The target is an Hpt domain-containing protein from Fundidesulfovibrio, possibly just one domain of it.

Target sequence: MDINRVPQALRPLLPEFVASGRETLARVREAVAAGEWEAARKAAHALKGSCQLFQLRELGEAARLAEEALLRGEGAREELREFEELLEAVASGK

Starting nanobody, numbered sequentially along the chain: QVQLVESGGRLVQTGGSLRLSCAASGDTFSIETVGWFRQAPGKEREFVAAIDWDDRRTYYADSVAGRFTISRDNAKNTVALQMNSLKPEDTAIYYCAAKSKDSTDIRYGYWGQGTQVTVSS

The predicted pose of the binder on its target:
């Protein structure tokens, strides 16, 4: 994933984006563990929107797949793991 | 198939501590997540805590966060729920439940029989 594709105007906001993504990912996982489908889907949907704005396509795709799995009543474990790995790569500048 | 058996429920005083245990048997390789749920008289069953079987990530309901700790024994197929600072509101039947790796369903498919916890004032 190429962080250099992030629009220059948005790069100063990357730390807030990463922090928000970590918090939302934690909410998705908590809702899944509790069996709360609506809360999990809603949180996953929010992840997708901000990834598109930052042009982080691989991250956005992982969020989309997670939301789709949750809409089917599925746990999305691998999709969330992929999202987390990509998010941490953004955090480290890779 | 997975079998789950809870133990450790009893009567305790407000402010006391109690440790519940959940023993898993059968196809324990198929376990993805183990959770604790509780149901008080006249109320719906509610989530308490869960632990992912392999990576041990933990999750807690807000009502028990900071008071309860879920853990898995490395050498055994058991999951424990350490309950501290117990309140009368914690009085309930506590159920152990498991999700299978073989199911994509978000719901818990395996359930124990429950163990009664009563917290007196």
């Amino acid at each position: 994933m190429d962080i250099n594709r992030v629009p220059q105007a948005l790069r100063p906001l990357l730390p807030e984006f990463v922090a928000s993504g970590r918090e939302t990912l934690a909410r998705v996982r908590e809702a899944v563990a509790a069996g709360e489908w609506e809360a999990a889907r809603k949180a996953a949907h929010a992840l997708k929107g901000s990834c598109q704005l930052f042009q982080l396509r691989e991250l956005g795709e992982a969020a989309r797949l997670a939301e789709e799995a949750l809409l089917r009543g599925e746990g999305a474990r691998e999709e969330l793991r992929e999202f987390e790995e990509l998010l941490e790569a953004v955090a480290s500048g890779k | 198939q997975v079998q789950l058996v809870e133990s450790g429920g009893r009567l305790v005083q407000t402010g006391g501590s109690l440790r519940l245990s959940c023993a898993a048997s059968g196809d324990t390789f198929s376990i993805e997540t183990v959770g604790w749920f509780r149901q008080a008289p006249g109320k719906e069953r509610e989530f308490v805590a869960a632990i992912d079987w392999d990576d041990r990530r933990t999750y807690y309901a807000d009502s028990v966060a900071g008071r309860f700790t879920i853990s898995r024994d490395n050498a055994k197929n058991t999951v424990a729920l350490q309950m501290n600072s117990l309140k009368p509101e914690d009085t309930a039947i506590y159920y152990c439940a498991a999700k299978s790796k073989d199911s994509t369903d978000i719901r818990y498919g395996y359930w124990g029989q429950g163990t009664q916890v009563t917290v007196s004032s």

Every structure and every effect on binding described here is a computed prediction, not a measurement.

How does the starting nanobody fare with R57K in CDR2 and T104D in CDR3?

Prediction: The mutant is predicted to bind worse. The binder's R57 lies against the target's R29, despite their like charges, and forms a salt bridge with E84. Its T104 rests on the target's E74, with a backbone hydrogen bond to G75. The mutant cannot be placed reliably, but lysine may reproduce arginine's contacts poorly, and aspartate would bring negative charge close to E74.

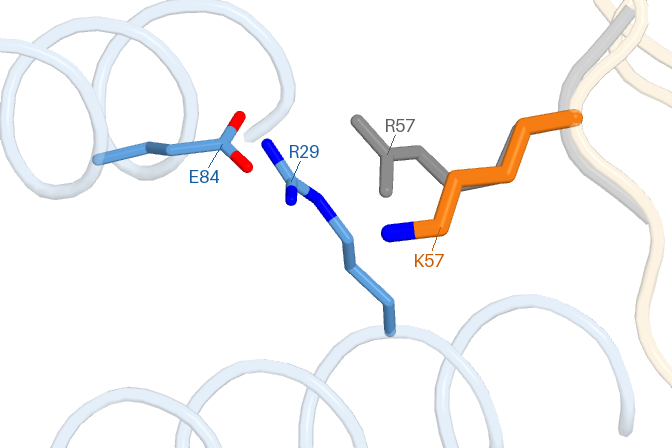
R57K laid onto the earlier pose near R29 and E84, with the old side chain gray, the new one orange and target residues blue. In every panel, a dashed line is a polar contact in that particular model; some don't hold up in repeat predictions, and the text doesn't count them.

What happens when the starting design takes R57F in CDR2 and I106G in CDR3?

Prediction: This pair is expected to hurt. Phenylalanine cannot make the salt bridge to the target's E84. Glycine removes a side chain that packs against the target's V32, W37 and G73, at a position whose backbone also hydrogen-bonds to G73. The new pose is uncertain, and neither mutation can be blamed separately.

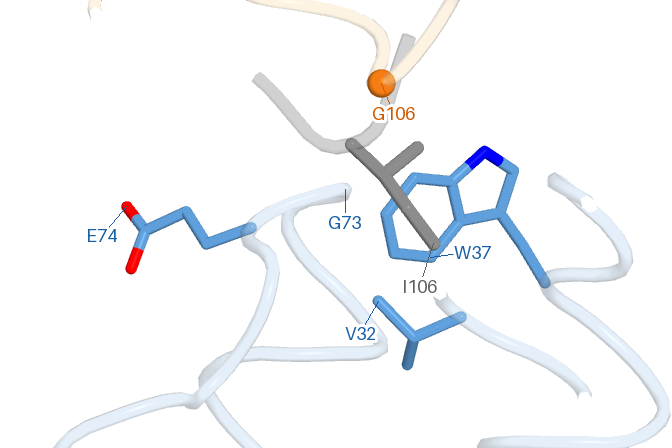
I106G beside the target's V32, W37, G73 and E74.

What do T104S and I106T, both in CDR3, do to the starting design?

Prediction: The score is about unchanged, so the starting design remains the running best. Both mutations shorten side chains, one facing the target's E74 and the other its V32 and W37. No dependable pose emerges, though the tie suggests that the full bulk of these side chains is dispensable.

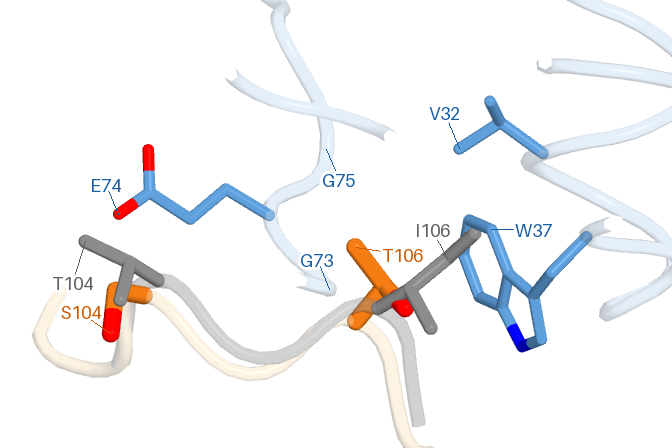
I106T and T104S with the target's V32, W37, G73, E74 and G75.

How does Y108D, in CDR3, compare with the running best?

Prediction: It is inferior by the score. The binder's Y108 hydrogen-bonds to the backbone of the target's A33. Aspartate is much shorter and cannot normally donate a hydrogen bond, so it probably loses this link, although the mutant's placement is too uncertain to show that.

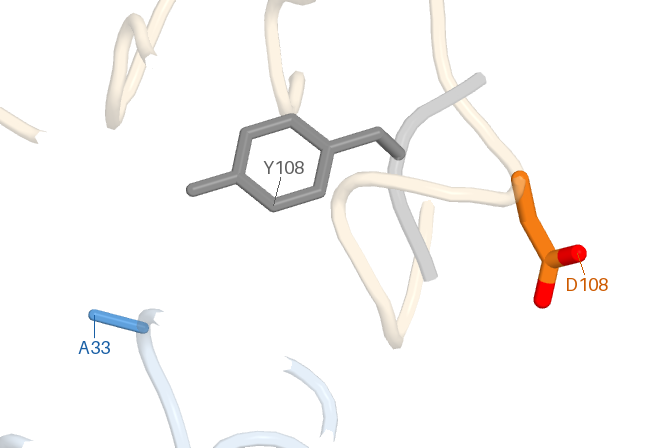
Y108D laid onto the earlier pose near the target's A33.

What is the effect of Y59F in CDR2 together with I106Y in CDR3?

Prediction: Binding is predicted to be worse. The binder's Y59 lies across the target's helical residues R29, E30 and A33, and phenylalanine keeps its ring but drops the hydroxyl. Tyrosine at 106 may crowd the space beside the target's V32, W37 and G73. Without a reliable pose, either mutation could be responsible.

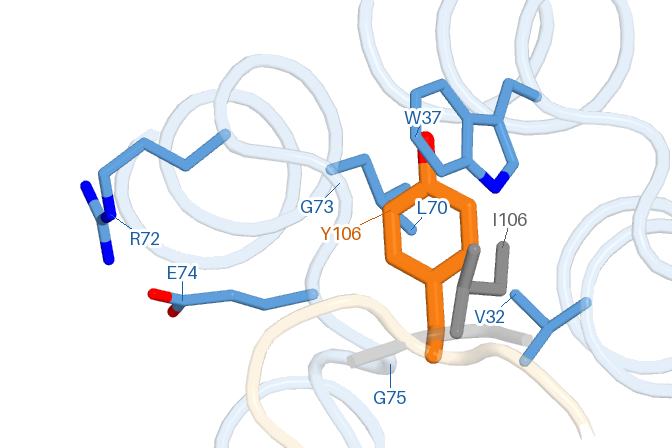
I106Y laid onto the earlier pose among target residues including V32, W37 and G73.

How does the running best respond to T104A and I106G in CDR3?

Prediction: The pair is expected to help, and this mutant becomes the running best. Where threonine and isoleucine were packed against the target, A104 only grazes its G73 and E74, and G106 just brushes W37, G73 and G75. These lighter contacts do not explain the gain, though smaller residues may let CDR3 settle more comfortably. I106G also appeared in the inferior mutant with R57F, so the accompanying mutation matters.

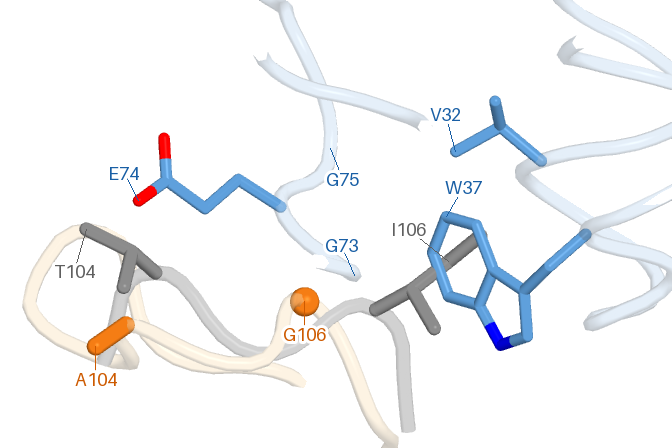
I106G and T104A with the target's V32, W37, G73, E74 and G75.

With those mutations carried forward, what do E32R in CDR1 and A104N in CDR3 do?

Prediction: The mutant is far inferior by the score. The binder's E32 packs against the target's R77, so arginine here would set one positive charge against another. Asparagine adds a polar group where alanine lightly touches the target's G73 and E74. Repulsion is a plausible cause, but the mutations come together and no trustworthy pose is found.

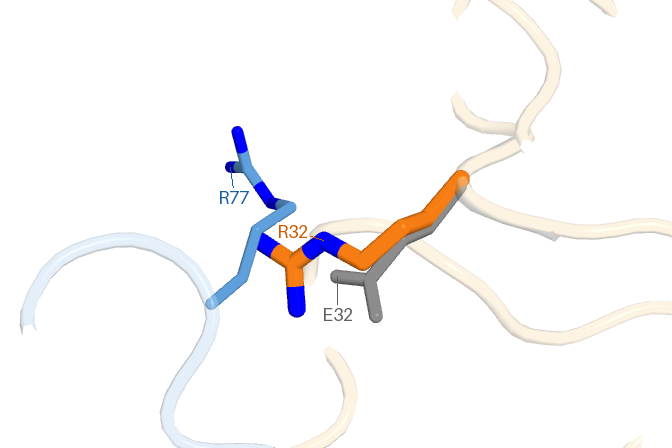
E32R laid onto the earlier pose near the target's R77.

What does R57N, in CDR2, do on its own?

Prediction: It is expected to hurt greatly. The mutant's position on the target is unresolved, but short, neutral asparagine can make no salt bridge with the target's E84 and offers less surface to R29. By inference, what the binder's arginine contributes outweighs any repulsion from R29, which also fits the mutants carrying lysine and phenylalanine here.

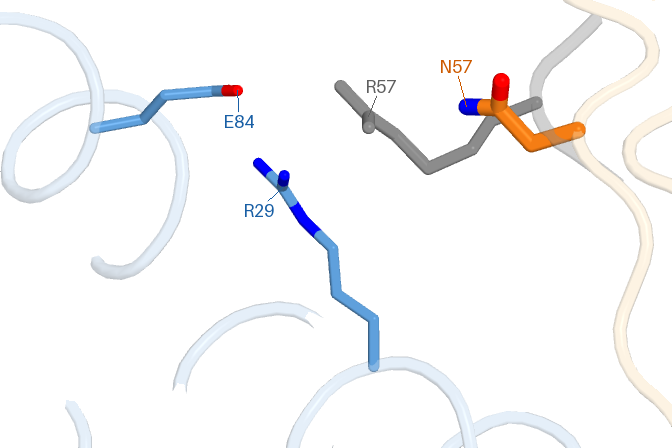
R57N with the target's R29 and E84.

How do G106A and Y108W, both in CDR3, affect the running best?

Prediction: This mutant is predicted to bind much worse and has no convincing pose. Alanine restricts the backbone where glycine skims the target's W37, G73 and G75. Tryptophan is bulkier than tyrosine and lacks the hydroxyl that presumably bonds to the backbone of the target's A33. Their separate costs are unknown.

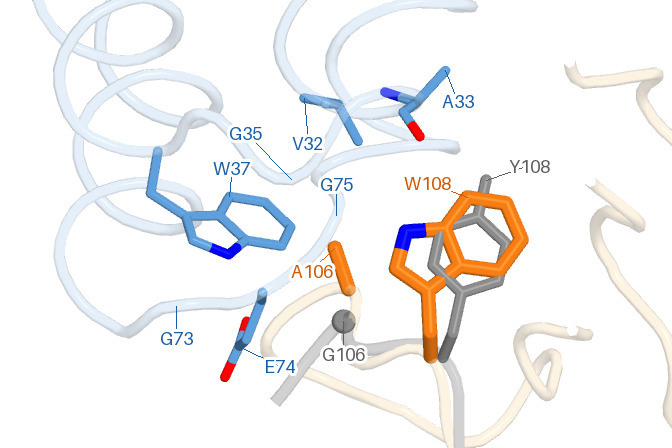
Y108W and G106A laid onto the earlier pose near target residues including A33, W37 and G73.

What follows from the CDR3 charge reversal D102R?

Prediction: The mutant is superior by the score and takes over as the running best. Neither aspartate nor arginine at 102 makes lasting contact with the target, but the binder's A104 now packs against the target's E74. The benefit seems indirect, perhaps through the shape or overall charge of CDR3.

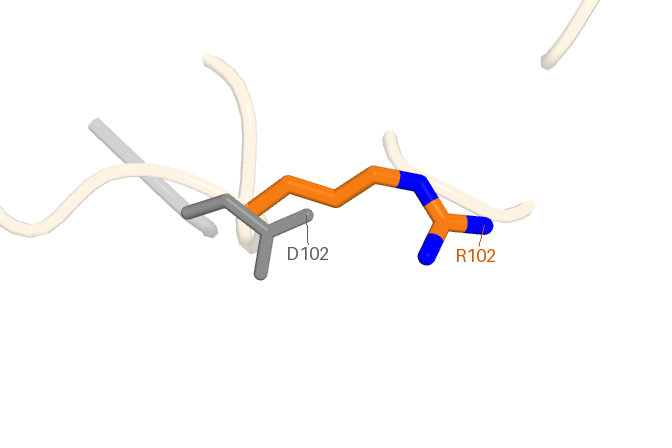
D102R, with no target residue close enough to be drawn.

Building on D102R, what do D55S in CDR2 and A104P in CDR3 bring?

Prediction: Together they are expected to hurt a great deal. The binder's D55, which forms a salt bridge with the target's R77 in the starting design, has no stable contact in the running best, and serine has none either. Proline trades alanine's packing on the target's E74 for faint contact with G73, E74 and G75, while the binder's Y108 gains packing on A33. Proline's rigid backbone, which lacks an amide hydrogen, may suit this loop poorly, but losing the charge at 55 could matter too.

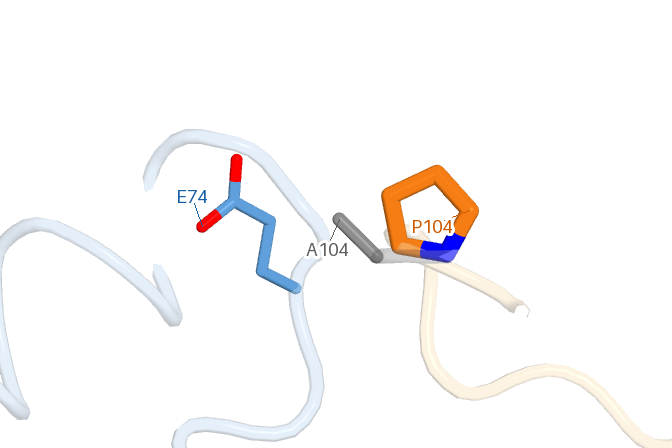
A104P beside the target's E74.

How does the running best fare with E32Q in CDR1 and Y108E in CDR3?

Prediction: Much worse binding is predicted. Glutamine keeps the size of the binder's E32 but removes the negative charge next to the target's R77. Glutamate at 108 is ill suited to replace tyrosine's hydrogen bond to the backbone of the target's A33. Both explanations are tentative, since the complex cannot be modelled with confidence.

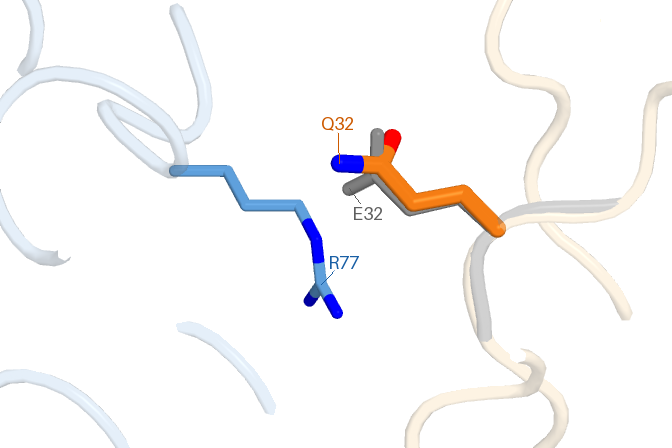
E32Q laid onto the earlier pose near the target's R77.

What comes of Y59R in CDR2 combined with G106Y in CDR3?

Prediction: By the score, the mutant is far inferior. Arginine replaces the ring lying on the target's R29, E30 and A33, and may be repelled by R29. In the running best, the backbone of G106 hydrogen-bonds to that of the target's G73, a close approach that a large ring might obstruct. The pose is unreliable and the two effects cannot be separated.

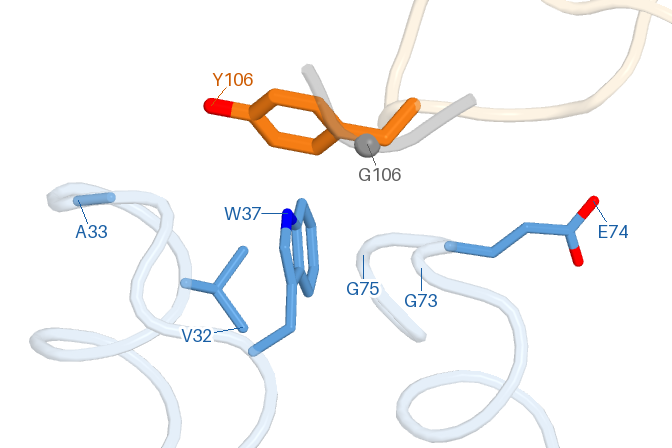
G106Y among target residues including V32, W37 and G73.

What is the effect of Y108F alone, in CDR3?

Prediction: It is expected to hurt badly. Only a hydroxyl is removed, yet the mutant has no well-defined pose. This is the clearest sign that the binder's Y108 matters for its hydrogen bond to the backbone of the target's A33, and that a ring alone is not enough. The aspartate, tryptophan and glutamate mutants fit that reading.

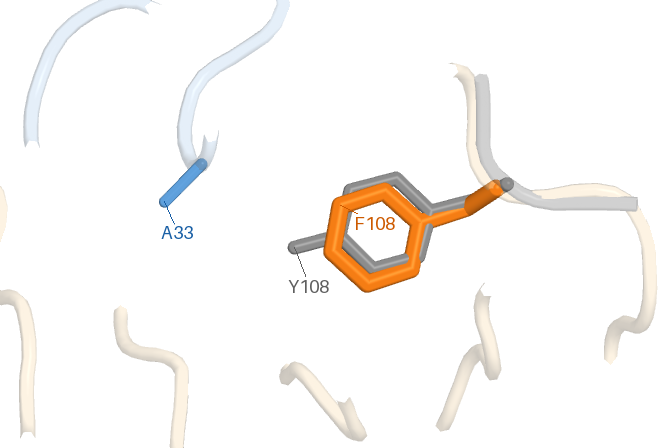
Y108F laid onto the earlier pose near the target's A33.

How do E32K in CDR1 and A104T in CDR3 compare with the running best?

Prediction: The mutant is predicted to bind far worse, and its placement is doubtful. Lysine would put positive charge beside the target's R77, while threonine restores the starting residue where alanine packs on the target's E74. Arginine, glutamine and lysine at the binder's position 32 all appear in much inferior mutants, which suggests a preference for glutamate, although each comes with a second mutation.

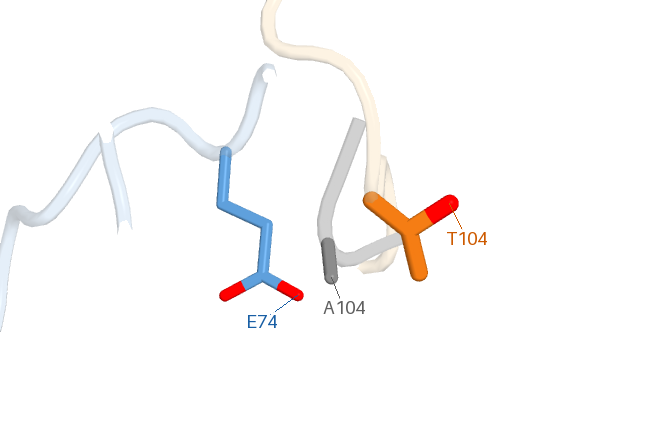
A104T laid onto the earlier pose near the target's E74.

What happens with R107F in CDR3?

Prediction: This mutation is expected to hurt severely. In the running best, the binder's R107 packs against the target's W37, where a positive side chain could interact favorably with the aromatic ring. Phenylalanine may lose that attraction or disturb the loop, but there is no credible pose to tell which.

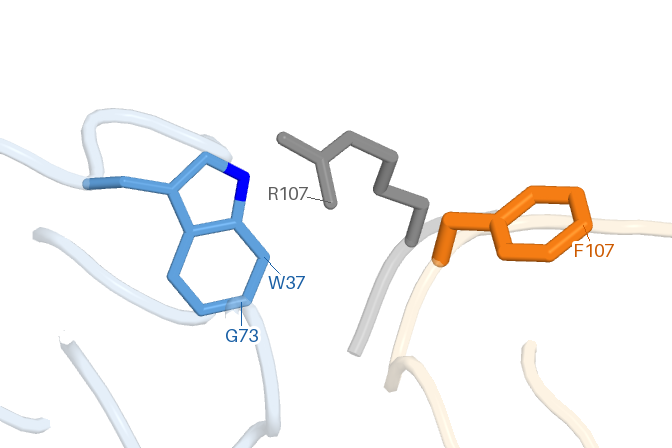
R107F with the target's W37 and G73.

What do D55E in CDR2 and A104R in CDR3 do to the running best?

Prediction: Binding is predicted to be better, making this mutant the running best. Glutamate reaches further than aspartate and forms a salt bridge with the target's R77, where D55 had no persistent contact. R104 keeps alanine's packing on the target's E74 and adds salt bridges with E74 and E79, plus a backbone hydrogen bond to G75. These pairings appear to outweigh its closeness to the target's positive R72, though the credit cannot be divided between the mutations.

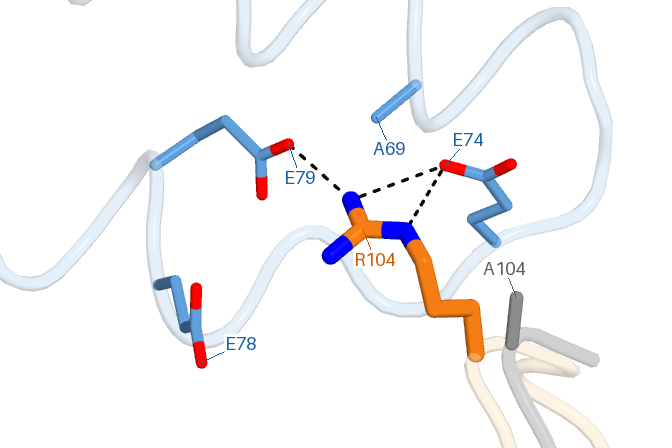
A104R with the target's A69, E74, E78 and E79.

With E55 and R104 in place, what is the effect of D52E in CDR2 and K101L in CDR3?

Prediction: This mutant is superior by the score and replaces the running best. Neither original residue holds a contact with the target. Now E52 lightly touches the target's R29, L101 packs against R77, and the binder's E55 gains a salt bridge with R81. Leucine may suit the hydrocarbon stretch of R77 better than a like-charged lysine does, but neither mutation is tested alone.

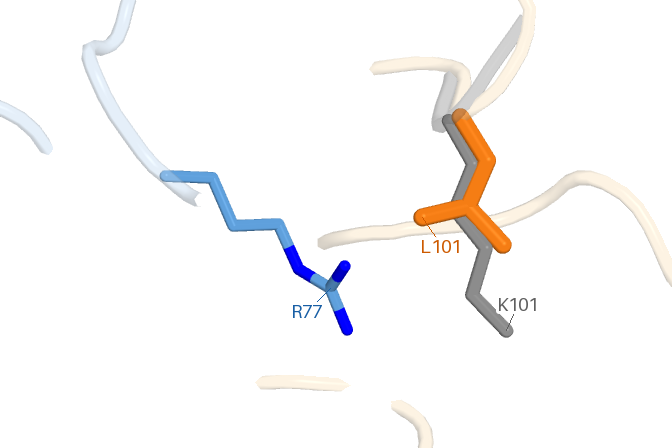
K101L beside the target's R77.

How does R104S, in CDR3, compare with the running best?

Prediction: It is expected to hurt, so R104 stays. Serine keeps the packing on the target's E74 and the backbone hydrogen bond to G75, and is no longer a like charge near R72. However, the salt bridges to E74 and E79 disappear, as does the one between the binder's E55 and the target's R81. This single mutation suggests that arginine's charge and reach add something beyond the backbone contact.

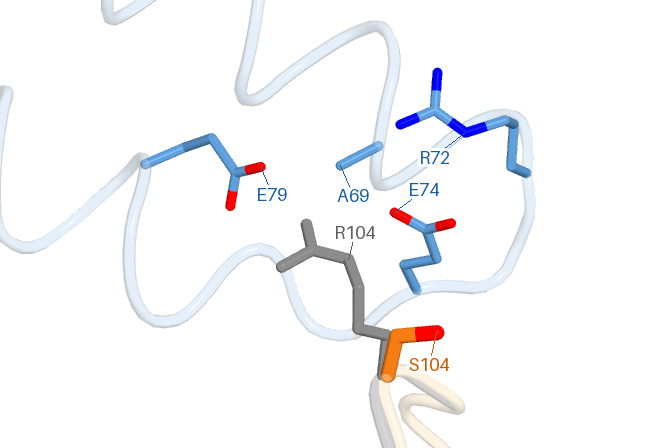
R104S with the target's A69, R72, E74 and E79.

The best design overall carries D52E, D55E, K101L, D102R, T104R and I106G. It is predicted to bind far better than the starting nanobody, and its interface is modelled with confidence.

Its sequence: QVQLVESGGRLVQTGGSLRLSCAASGDTFSIETVGWFRQAPGKEREFVAAIEWDERRTYYADSVAGRFTISRDNAKNTVALQMNSLKPEDTAIYYCAAKSLRSRDGRYGYWGQGTQVTVSS

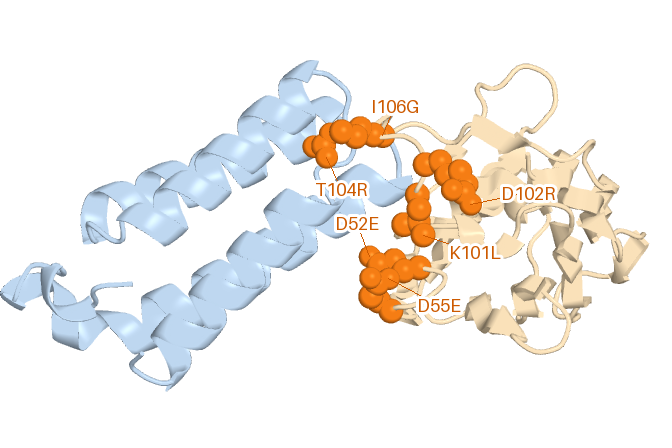
The whole final complex, with the target pale blue, the binder pale orange and side chains that differ from the start as orange spheres.

The predictions favor a binder that covers the target's helical stretch from R29 to A34, follows the backbone of its G73 to G75 loop and complements the charges nearby. On the helix, the binder's Y59 and framework F47 supply aromatic packing, while K99 and Y108 hydrogen-bond to the backbone of V32 and A33. Position 108 appears to need tyrosine's hydroxyl. Arginine is favored at 57, against the target's R29, even though its salt bridge to E84 is absent from the final model.

Along the target's loop, the favored design has glycine at binder position 106, bonding to G73 through its backbone, and arginine at 104, reaching E74 and E79. Arginine is also preferred at 102 and 107, though neither shows a steady contact in the final complex. Around the target's R77, the predictions favor glutamate at binder positions 32 and 55, the latter also reaching R81, with leucine at 101 for packing.

The clearest things to avoid are replacing the binder's Y108, R57 or R107 and shortening R104. Paired mutations also argue, less firmly, against removing the negative charge at 32, changing Y59, and placing tyrosine at 106 or proline or aspartate at 104.